A proline, set where an N-terminal loop gives way to a helix, was the landmark of this binding site on a DUF2190 family protein from Geobacteraceae. The loop offered exposed backbone, the helix a row of hydrophobic side chains, and nearby strands and loops a mixture of nonpolar and charged groups.

Target sequence: MAATKQIPAAVSDLILNDIATGTMVLYTTMTTNPANAGAITGVILTRSGLTGTDYTKVSASAIGSSASVEVEAAAAPIVASGTGTATCIIVKTGTTATDGVIKAITTGSTAMTSGQSYTPSAFTLTVPAAA

Starting design, a helical minibinder of 77 residues: SRIEELMEEFMELMEEKDESIFRYLIKNDPDLFVKLFKVYAKHVLEEYDDEEDLEELEENFEEVVEAFLKLIEKYNQ

Modelled complex:
Amino acid sequence: MAATKQIPAAVSDLILNDIATGTMVLYTTMTTNPANAGAITGVILTRSGLTGTDYTKVSASAIGSSASVEVEAAAAPIVASGTGTATCIIVKTGTTATDGVIKAITTGSTAMTSGQSYTPSAFTLTVPAAA
Amino acid sequence: SRIEELMEEFMELMEEKDESIFRYLIKNDPDLFVKLFKVYAKHVLEEYDDEEDLEELEENFEEVVEAFLKLIEKYNQ
């Protein structure tokens, strides 16, 4: 049914709440989304211990509208564990390579050098509405 | 039934629109996925003024949950 191919705003809001429970953000050199591929490789910087206050939600206001969550900028510098370009950023829970991936984005890039400190900027995750 | 048709439609829609979140919910939080379905199904049934199926959804939701969890288990196999 054509009118039923849209995600209601209340569904988008519940999904946003779930995304905002991520406890780690991994900056990786991967070029593919690990939720599809299973394994996380190429981690060069790790943010740990995120809580709900590290996320800012923009709730959907109408049926078919997009909603988003901003992962806030890191509050303090973090030492990179690897050298490379962070092309795939992963929000996750859990401790295994395949479990707990909530969402991943593939982005332009931030170059990092192992042993150097970085304060990663905020970034946005979306839950697309139907269209 | 119409509700069972909506279950399959919702799974297809969610997988199409956000495969990453779909896989996460199916694997790690299927109870939440079924709650999301209730919101979706109410919206659809209200749009079509399908009061009979709305009543079935609300009054028999425990049975709907059981059926949907079995469908999810089959999908994950």

At the start, binder helix 1 lay against target Lys5, Ile7 and Ile15, and helix 2 reached target Gly100 to Ile102. Helix 3 ran from target Thr4, past the proline, Pro8, and along the target helix. Each candidate was made from the parent sequence, meaning the best design up to that point. All structures and binding changes described here were predictions of a computational model, not experimental observations.

## Candidate 1: H43W

Binder His43, on helix 3, rested against target Pro8. Replacing it with tryptophan was predicted to improve binding greatly, and H43W entered the parent sequence. Trp43 kept Pro8 and also reached target Gln6, although binder Met14 lost target Ile15 and binder Ile21 lost target Ile19. Aromatic faces pack well against proline rings, and the broad indole probably covered more of this loop.

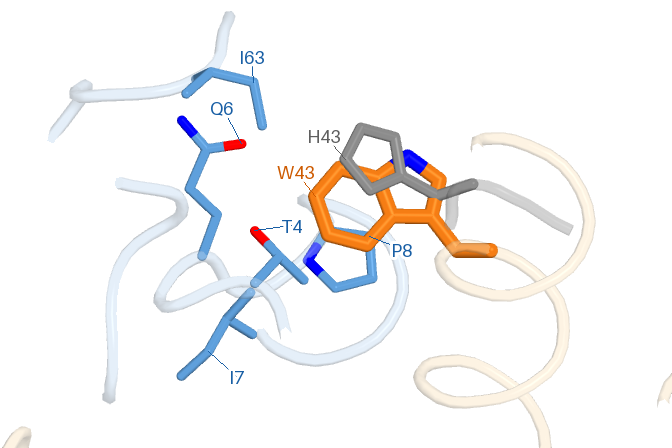
H43W beside target Gln6, Ile7 and Pro8, with the old side chain gray, the new one orange and target residues blue. In every panel, a dashed line is a polar contact in that particular model; the text counts only contacts that most of the models share.

## Candidate 2: E12A and D18E

Binder Glu12, on helix 1, grazed target Lys5, while binder Asp18, in the following loop, lay against target Pro128. Together the mutations were predicted to impair binding severely, and they were dropped. The model found no reliable placement for the binder. Glutamate keeps the charge but may have been too long for this loop; the loss of Glu12 could equally have contributed.

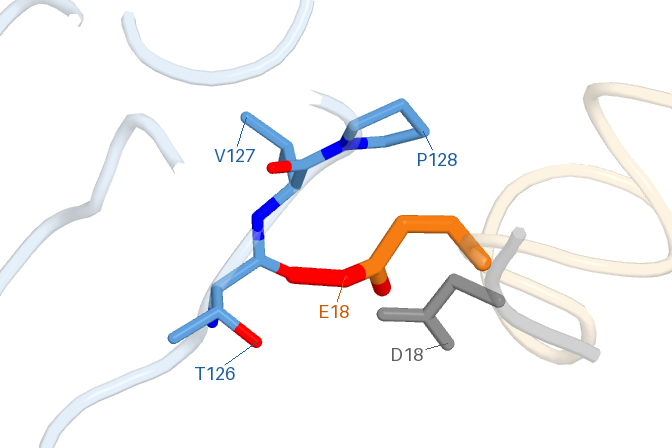
D18E near target Thr126, Val127 and Pro128.

## Candidate 3: K17I

At the end of helix 1, binder Lys17 touched both Ile7 and Pro128 of the target. Isoleucine was predicted to impair binding, so lysine stayed. Ile17 had the same two partners, which left the result unexplained by contacts. A flexible lysine may simply have fitted between them more easily than a branched side chain.

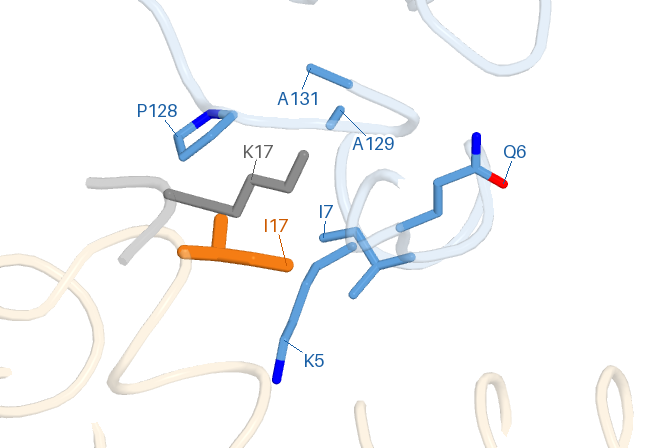
K17I with target residues including Ile7 and Pro128.

## Candidate 4: L6V and Y40L

Binder Leu6, on helix 1, had no consistent target partner, and Tyr40, on helix 3, brushed target Thr4, Gln6, Pro8 and Val11. The pair was predicted to impair binding sharply and was discarded. No dependable complex emerged. Leucine may have failed to fill the space under the aromatic ring, or valine may have loosened the binder's own packing.

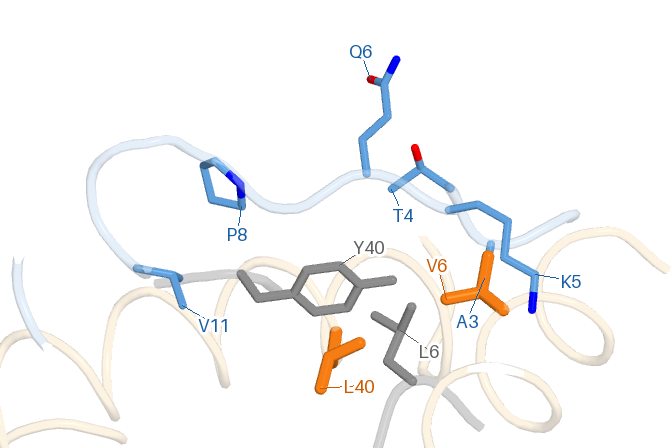
Y40L and L6V laid onto the earlier design's pose, near target Thr4, Gln6, Pro8 and Val11.

## Candidate 5: N28L and D29W

Binder Asn28, ending helix 2, lightly touched target Ala35, Val101 and Ile102. Its loop neighbor Asp29 formed a salt bridge with target Lys103 but sat near the like charge of target Asp18. These mutations were predicted to impair binding greatly, and neither was kept. The binder's position became uncertain, perhaps because two hydrophobic side chains suited this partly charged patch poorly.

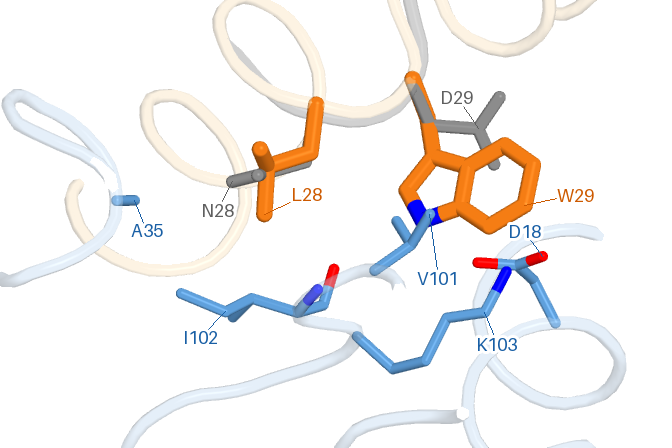
N28L and D29W laid onto the earlier design's pose, near target Asp18, Val101 and Lys103.

## Candidate 6: W43F

Binder Trp43 covered target Gln6 and Pro8. Phenylalanine in its place was predicted to impair binding severely, and tryptophan remained. The model could not settle on a complex, so an aromatic ring alone was apparently insufficient. Indole's breadth or its polar NH group may have mattered, though no hydrogen bond from it was evident.

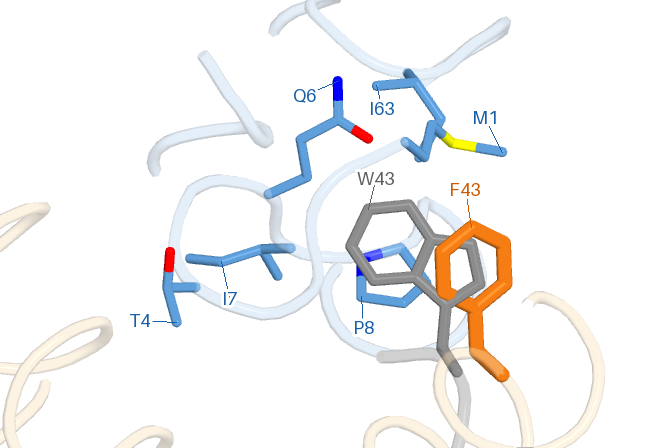
W43F beside target Gln6, Ile7 and Pro8.

## Candidate 7: E9S

Binder Glu9, on helix 1, made no lasting contact with the target. The change to serine was predicted to impair binding greatly and was not retained. Ser9 grazed target Ala3, and binder Tyr24 gained packing against target Val101, neither of which explained the loss. Serine's weaker tendency to form helices was one possible cause.

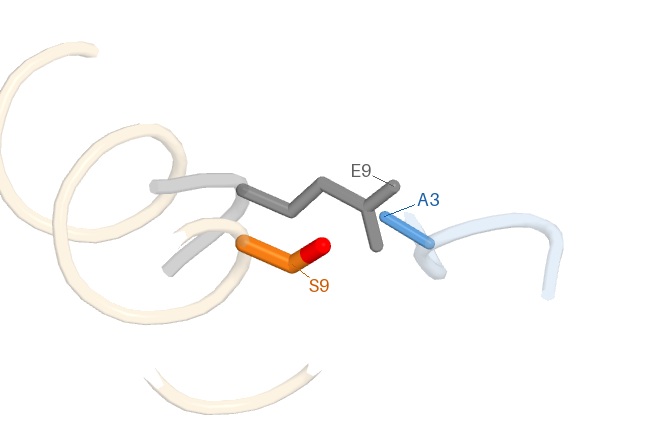
E9S near target Ala3.

## Candidate 8: D18Y and L36V

Binder Asp18 touched target Pro128, while Leu36, on helix 3, nestled among target Val11, Leu14 and Ile15. The combination was predicted to impair binding heavily, leaving the parent sequence unchanged. There was no trustworthy structure to inspect. Valine is shorter than leucine and may have underfilled the hydrophobic patch, but its effect could not be separated from the tyrosine's.

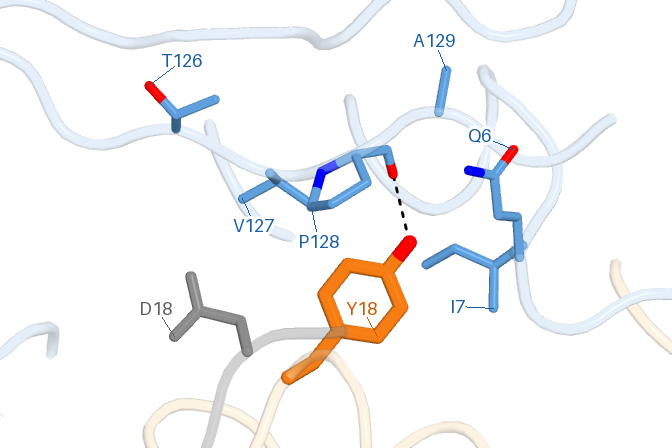
D18Y with target residues including Ile7, Val127 and Pro128.

## Candidate 9: D18N and S20R

Here binder Asp18, against target Pro128, changed along with Ser20 of helix 2, which skimmed target Asn33 and Ile105. This candidate was predicted to impair binding greatly and was set aside. It could not be placed with confidence. Both mutations made the segment more positive, which may have been unfavorable near target Lys103.

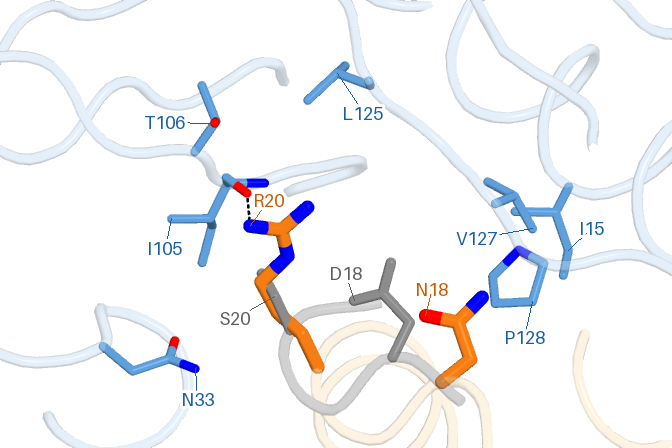
D18N and S20R with target residues including Asn33, Ile105 and Pro128.

## Candidate 10: L13D

Binder Leu13, on helix 1, packed against target Lys5 and Ile7. Aspartate was predicted to impair binding severely, so leucine was kept. No clear binding arrangement survived. The likely cost was putting a short, charged group against the hydrocarbon of Ile7, for which the nearby lysine apparently did not compensate.

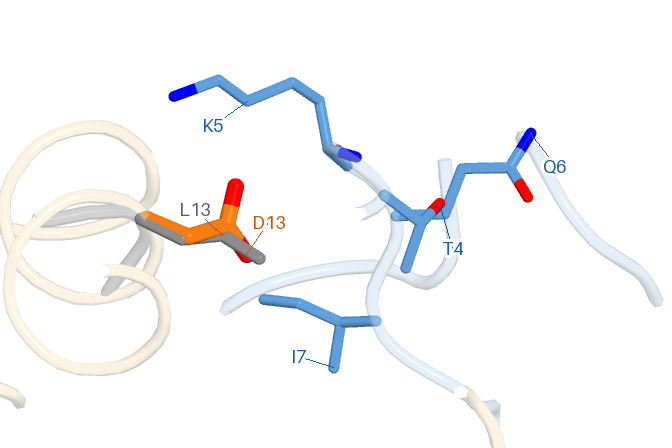
L13D laid onto the earlier design's pose, beside target Thr4 to Ile7.

## Candidate 11: K27S

Binder Lys27, on helix 2, only just reached target Ala35 and Asn36. Serine was predicted to leave binding about the same, and the parent sequence stood. Ser27 had no regular partner, while binder Tyr24 picked up target Val101. The lysine's glancing contacts probably contributed little.

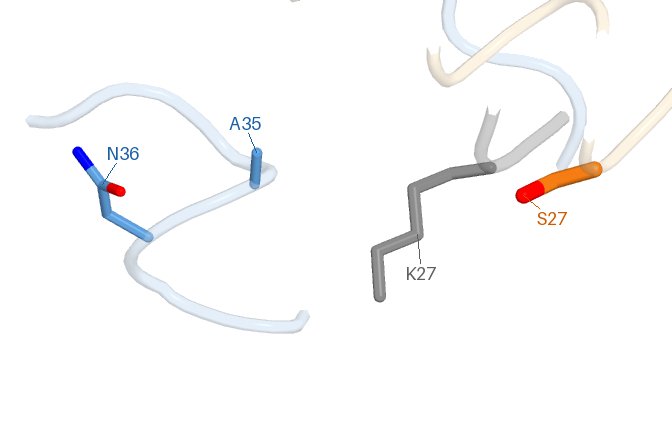
K27S near target Ala35 and Asn36.

## Candidate 12: D18P and I21L

Binder Asp18 and Ile21 both touched target Pro128, and Ile21, on helix 2, also met target Ile15. Mutating them together was predicted to impair binding sharply, and neither change went forward. The model gave no reliable complex. Proline may have constrained the loop awkwardly, or leucine's different branching may have disturbed the packing.

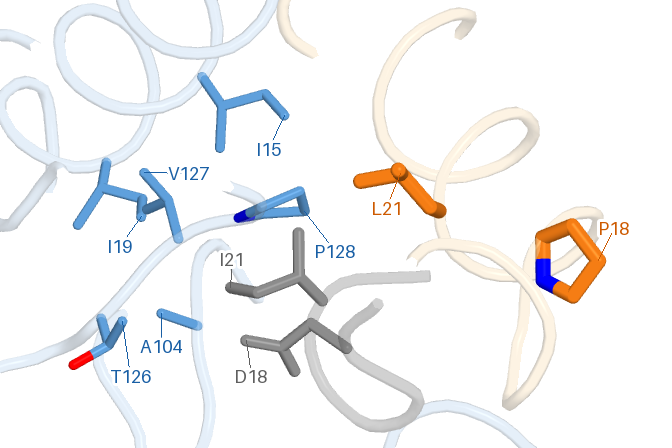
I21L and D18P laid onto the earlier design's pose, near target Ile15, Val127 and Pro128.

## Candidate 13: D29R and Y40W

Binder Asp29 paired with target Lys103 while lying close to target Asp18, and binder Tyr40 loosely touched target Thr4, Gln6, Pro8 and Val11. The two mutations were predicted to improve binding, and both joined the parent sequence.

Arg29 packed against target Asp18 and formed a salt bridge with it, trading the Lys103 pairing for attraction where like charges had been. Trp40 packed against target Thr4 and hydrogen bonded to the backbone of Gln6, as suits a loop with exposed peptide groups. Either mutation, or both, could have supplied the gain.

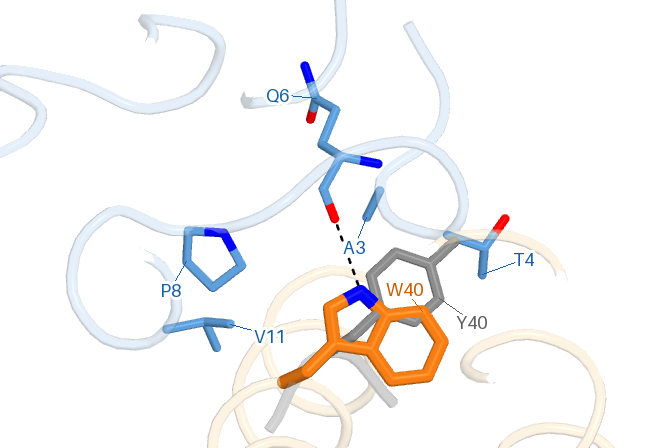
Y40W among target Ala3, Thr4, Gln6, Pro8 and Val11.

## Candidate 14: W40L

Binder Trp40 now engaged target Thr4 and the Gln6 backbone. Leucine was predicted to impair binding greatly, and tryptophan stayed. The binder no longer had a well-defined position. Leucine has neither a flat ring nor a side-chain hydrogen bond donor, features that tyrosine and tryptophan share. Their absence may also have hurt candidate 4.

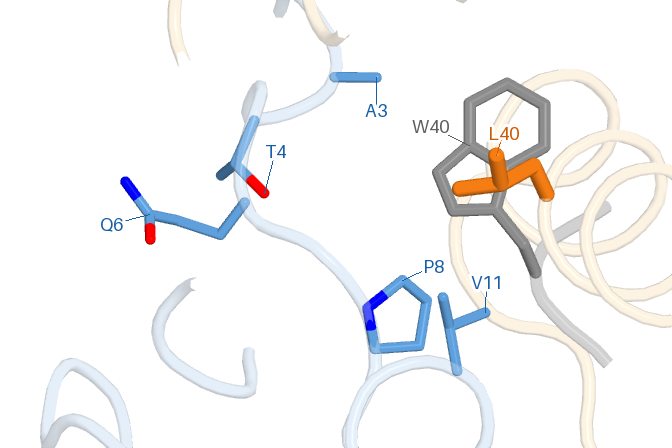
W40L beside target Thr4, Gln6 and Pro8.

## Candidate 15: E19M and I21K

On binder helix 2, Glu19 brushed target Asn36 and Ile21 lay against target Val127. The pair was predicted to impair binding heavily and was dropped. Met19 made only faint contact with target Ile7, Ile15 and Val127, while Lys21 leaned on Ile15. Target Asp18 lost its hydrogen bond from binder Tyr24 and its packing with Arg29. A charge in these nonpolar surroundings was a plausible cause, although the lysine was not tested alone.

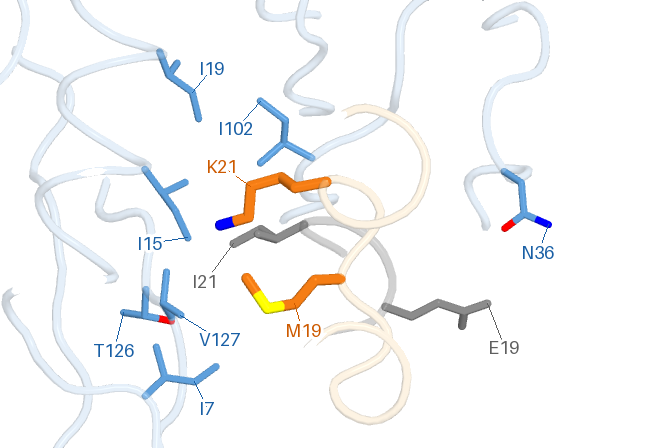
I21K and E19M with target residues including Ile7, Ile15, Asn36 and Val127.

## Candidate 16: F22S and F61E

Neither binder Phe22, on helix 2, nor Phe61, on helix 4, had a persistent target contact. Replacing both was predicted to improve binding, and this became the parent sequence. The new side chains also stayed clear of the target. Binder Ser20 gained packing against target Lys103, while target Asp18 lost its hydrogen bond with Tyr24 and its packing with Arg29. The contacts did not explain the gain, which may have come from a shift in the binder's helices.

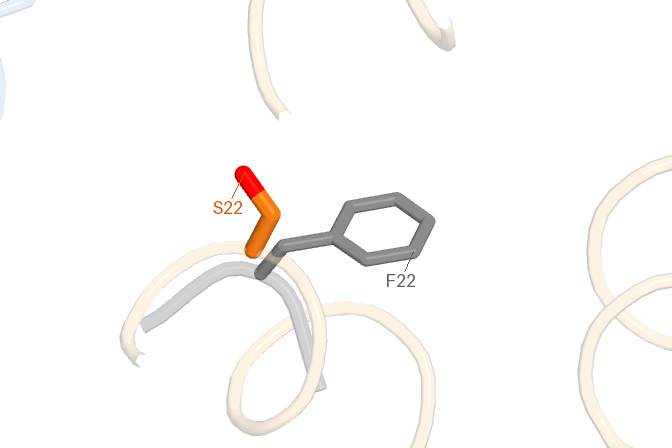
F22S, with no target residue close enough to be drawn.

## Candidate 17: D18W

In this parent sequence, binder Asp18 formed a salt bridge with target Lys103 and touched Pro128. Tryptophan was predicted to impair binding severely and was not adopted. Trp18 spread over target Thr126, Val127 and Pro128, and binder Val39 gained target Leu14. However, the salt bridge disappeared, binder Ile21 lost target Lys103 and Pro128, and Tyr24 lost target Val101. The bulky ring probably displaced helix 2, so more contact at one position cost contact at others.

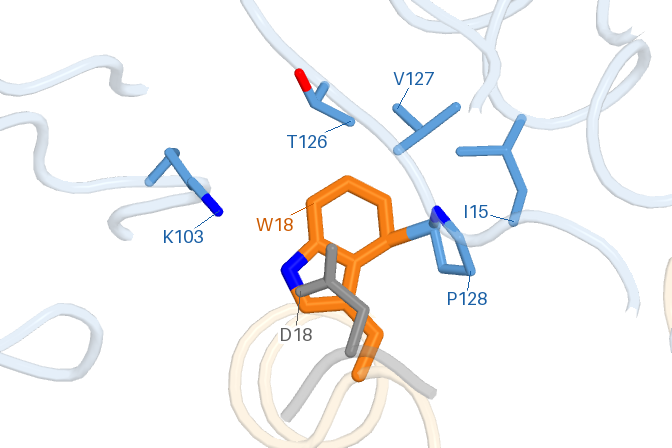
D18W among target Ile15, Lys103, Thr126, Val127 and Pro128.

## Candidate 18: L25D and W43E

Binder Leu25, on helix 2, met target Ile15, and Trp43 covered target Ala3, Gln6 and Pro8. Making both acidic was predicted to impair binding greatly, so the parent sequence was retained. Asp25 had no stable partner, and Glu43 kept only Pro8. Among other rearrangements, binder Trp40 lost its hydrogen bond to the Gln6 backbone, while Tyr24 gained one to the backbone of target Ile102. Both mutations exchanged nonpolar packing for charge, and either could have been responsible.

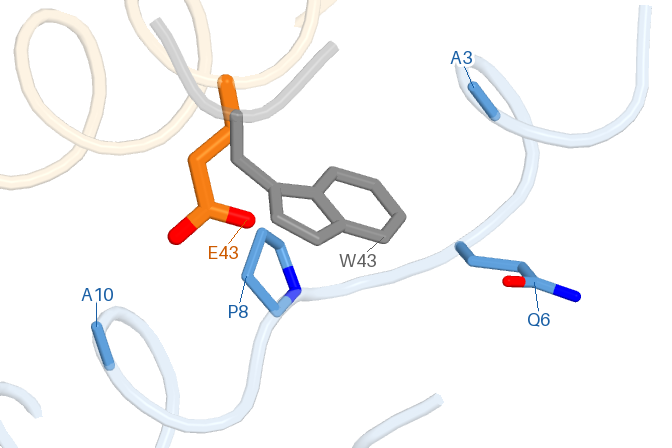
W43E near target Ala3, Gln6, Pro8 and Ala10.

## Candidate 19: K35R and V44A

On binder helix 3, Lys35 rested on target Leu14, and Val44 on target Ala3 and Thr4. These mutations were predicted to impair binding and were left out. Arg35 kept Leu14, but Ala44 merely grazed Thr4. Elsewhere, binder Ser20, Tyr24 and Leu25 lost packing contacts, while Ile21 reached target Ile15, and Tyr24 and Tyr48 gained hydrogen bonds to target Asp18 and the Met1 backbone, respectively. Thinner coverage of the N-terminal loop was a possible cause, though the arginine could not be excluded.

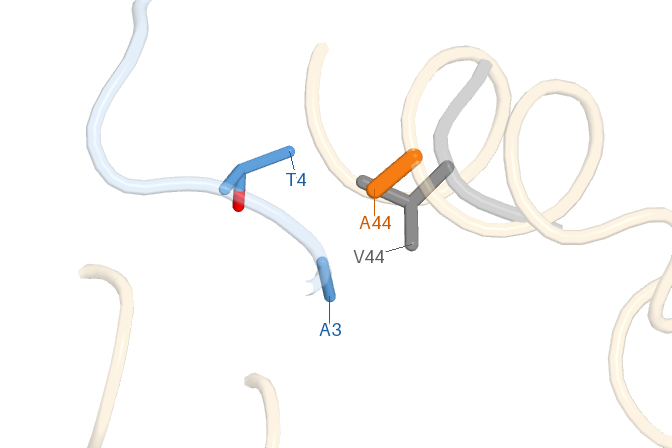
V44A beside target Ala3 and Thr4.

## The resulting design

Candidate 16 was the best overall. It carried F22S, D29R, Y40W, H43W and F61E, which together were predicted to improve binding greatly over the start, and its interface was modelled with confidence.

Final sequence: SRIEELMEEFMELMEEKDESISRYLIKNRPDLFVKLFKVWAKWVLEEYDDEEDLEELEENEEEVVEAFLKLIEKYNQ

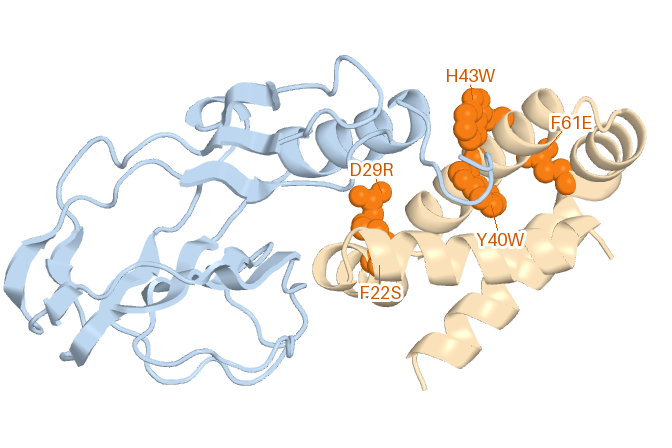
The whole final complex, with the target pale blue, the binder pale orange and side chains that differ from the start as orange spheres.

## What the target wanted

The predictions favored broad aromatic side chains along the target's N-terminal loop. Binder Trp43, over target Ala3, Gln6 and Pro8, had the clearest support, outperforming both histidine and phenylalanine. Binder Trp40 added a backbone hydrogen bond, and leucine was a poor substitute.

Nonpolar packing carried much of the remaining interface: binder Leu13 on target Ile7, Ile21 on Val127 and Pro128, Tyr24 on Gly100 to Ile102, Leu25 and Leu36 on the target helix, and Val44 on Ala3 and Thr4. The favored charges were complementary, with binder Asp18 facing target Lys103 and binder Arg29 facing target Asp18, although Arg29 was only introduced alongside Trp40.

The predictions disfavored charge at binder position 13 and, on the weaker evidence of paired mutations, charge at 21, 25 and 43 or smaller side chains at 36 and 44. Every candidate that replaced binder Asp18 fared much worse, though only tryptophan was tested alone. For reasons the contacts did not reveal, the predictions also favored keeping binder Glu9 and Lys17 and introducing Ser22 and Glu61 together.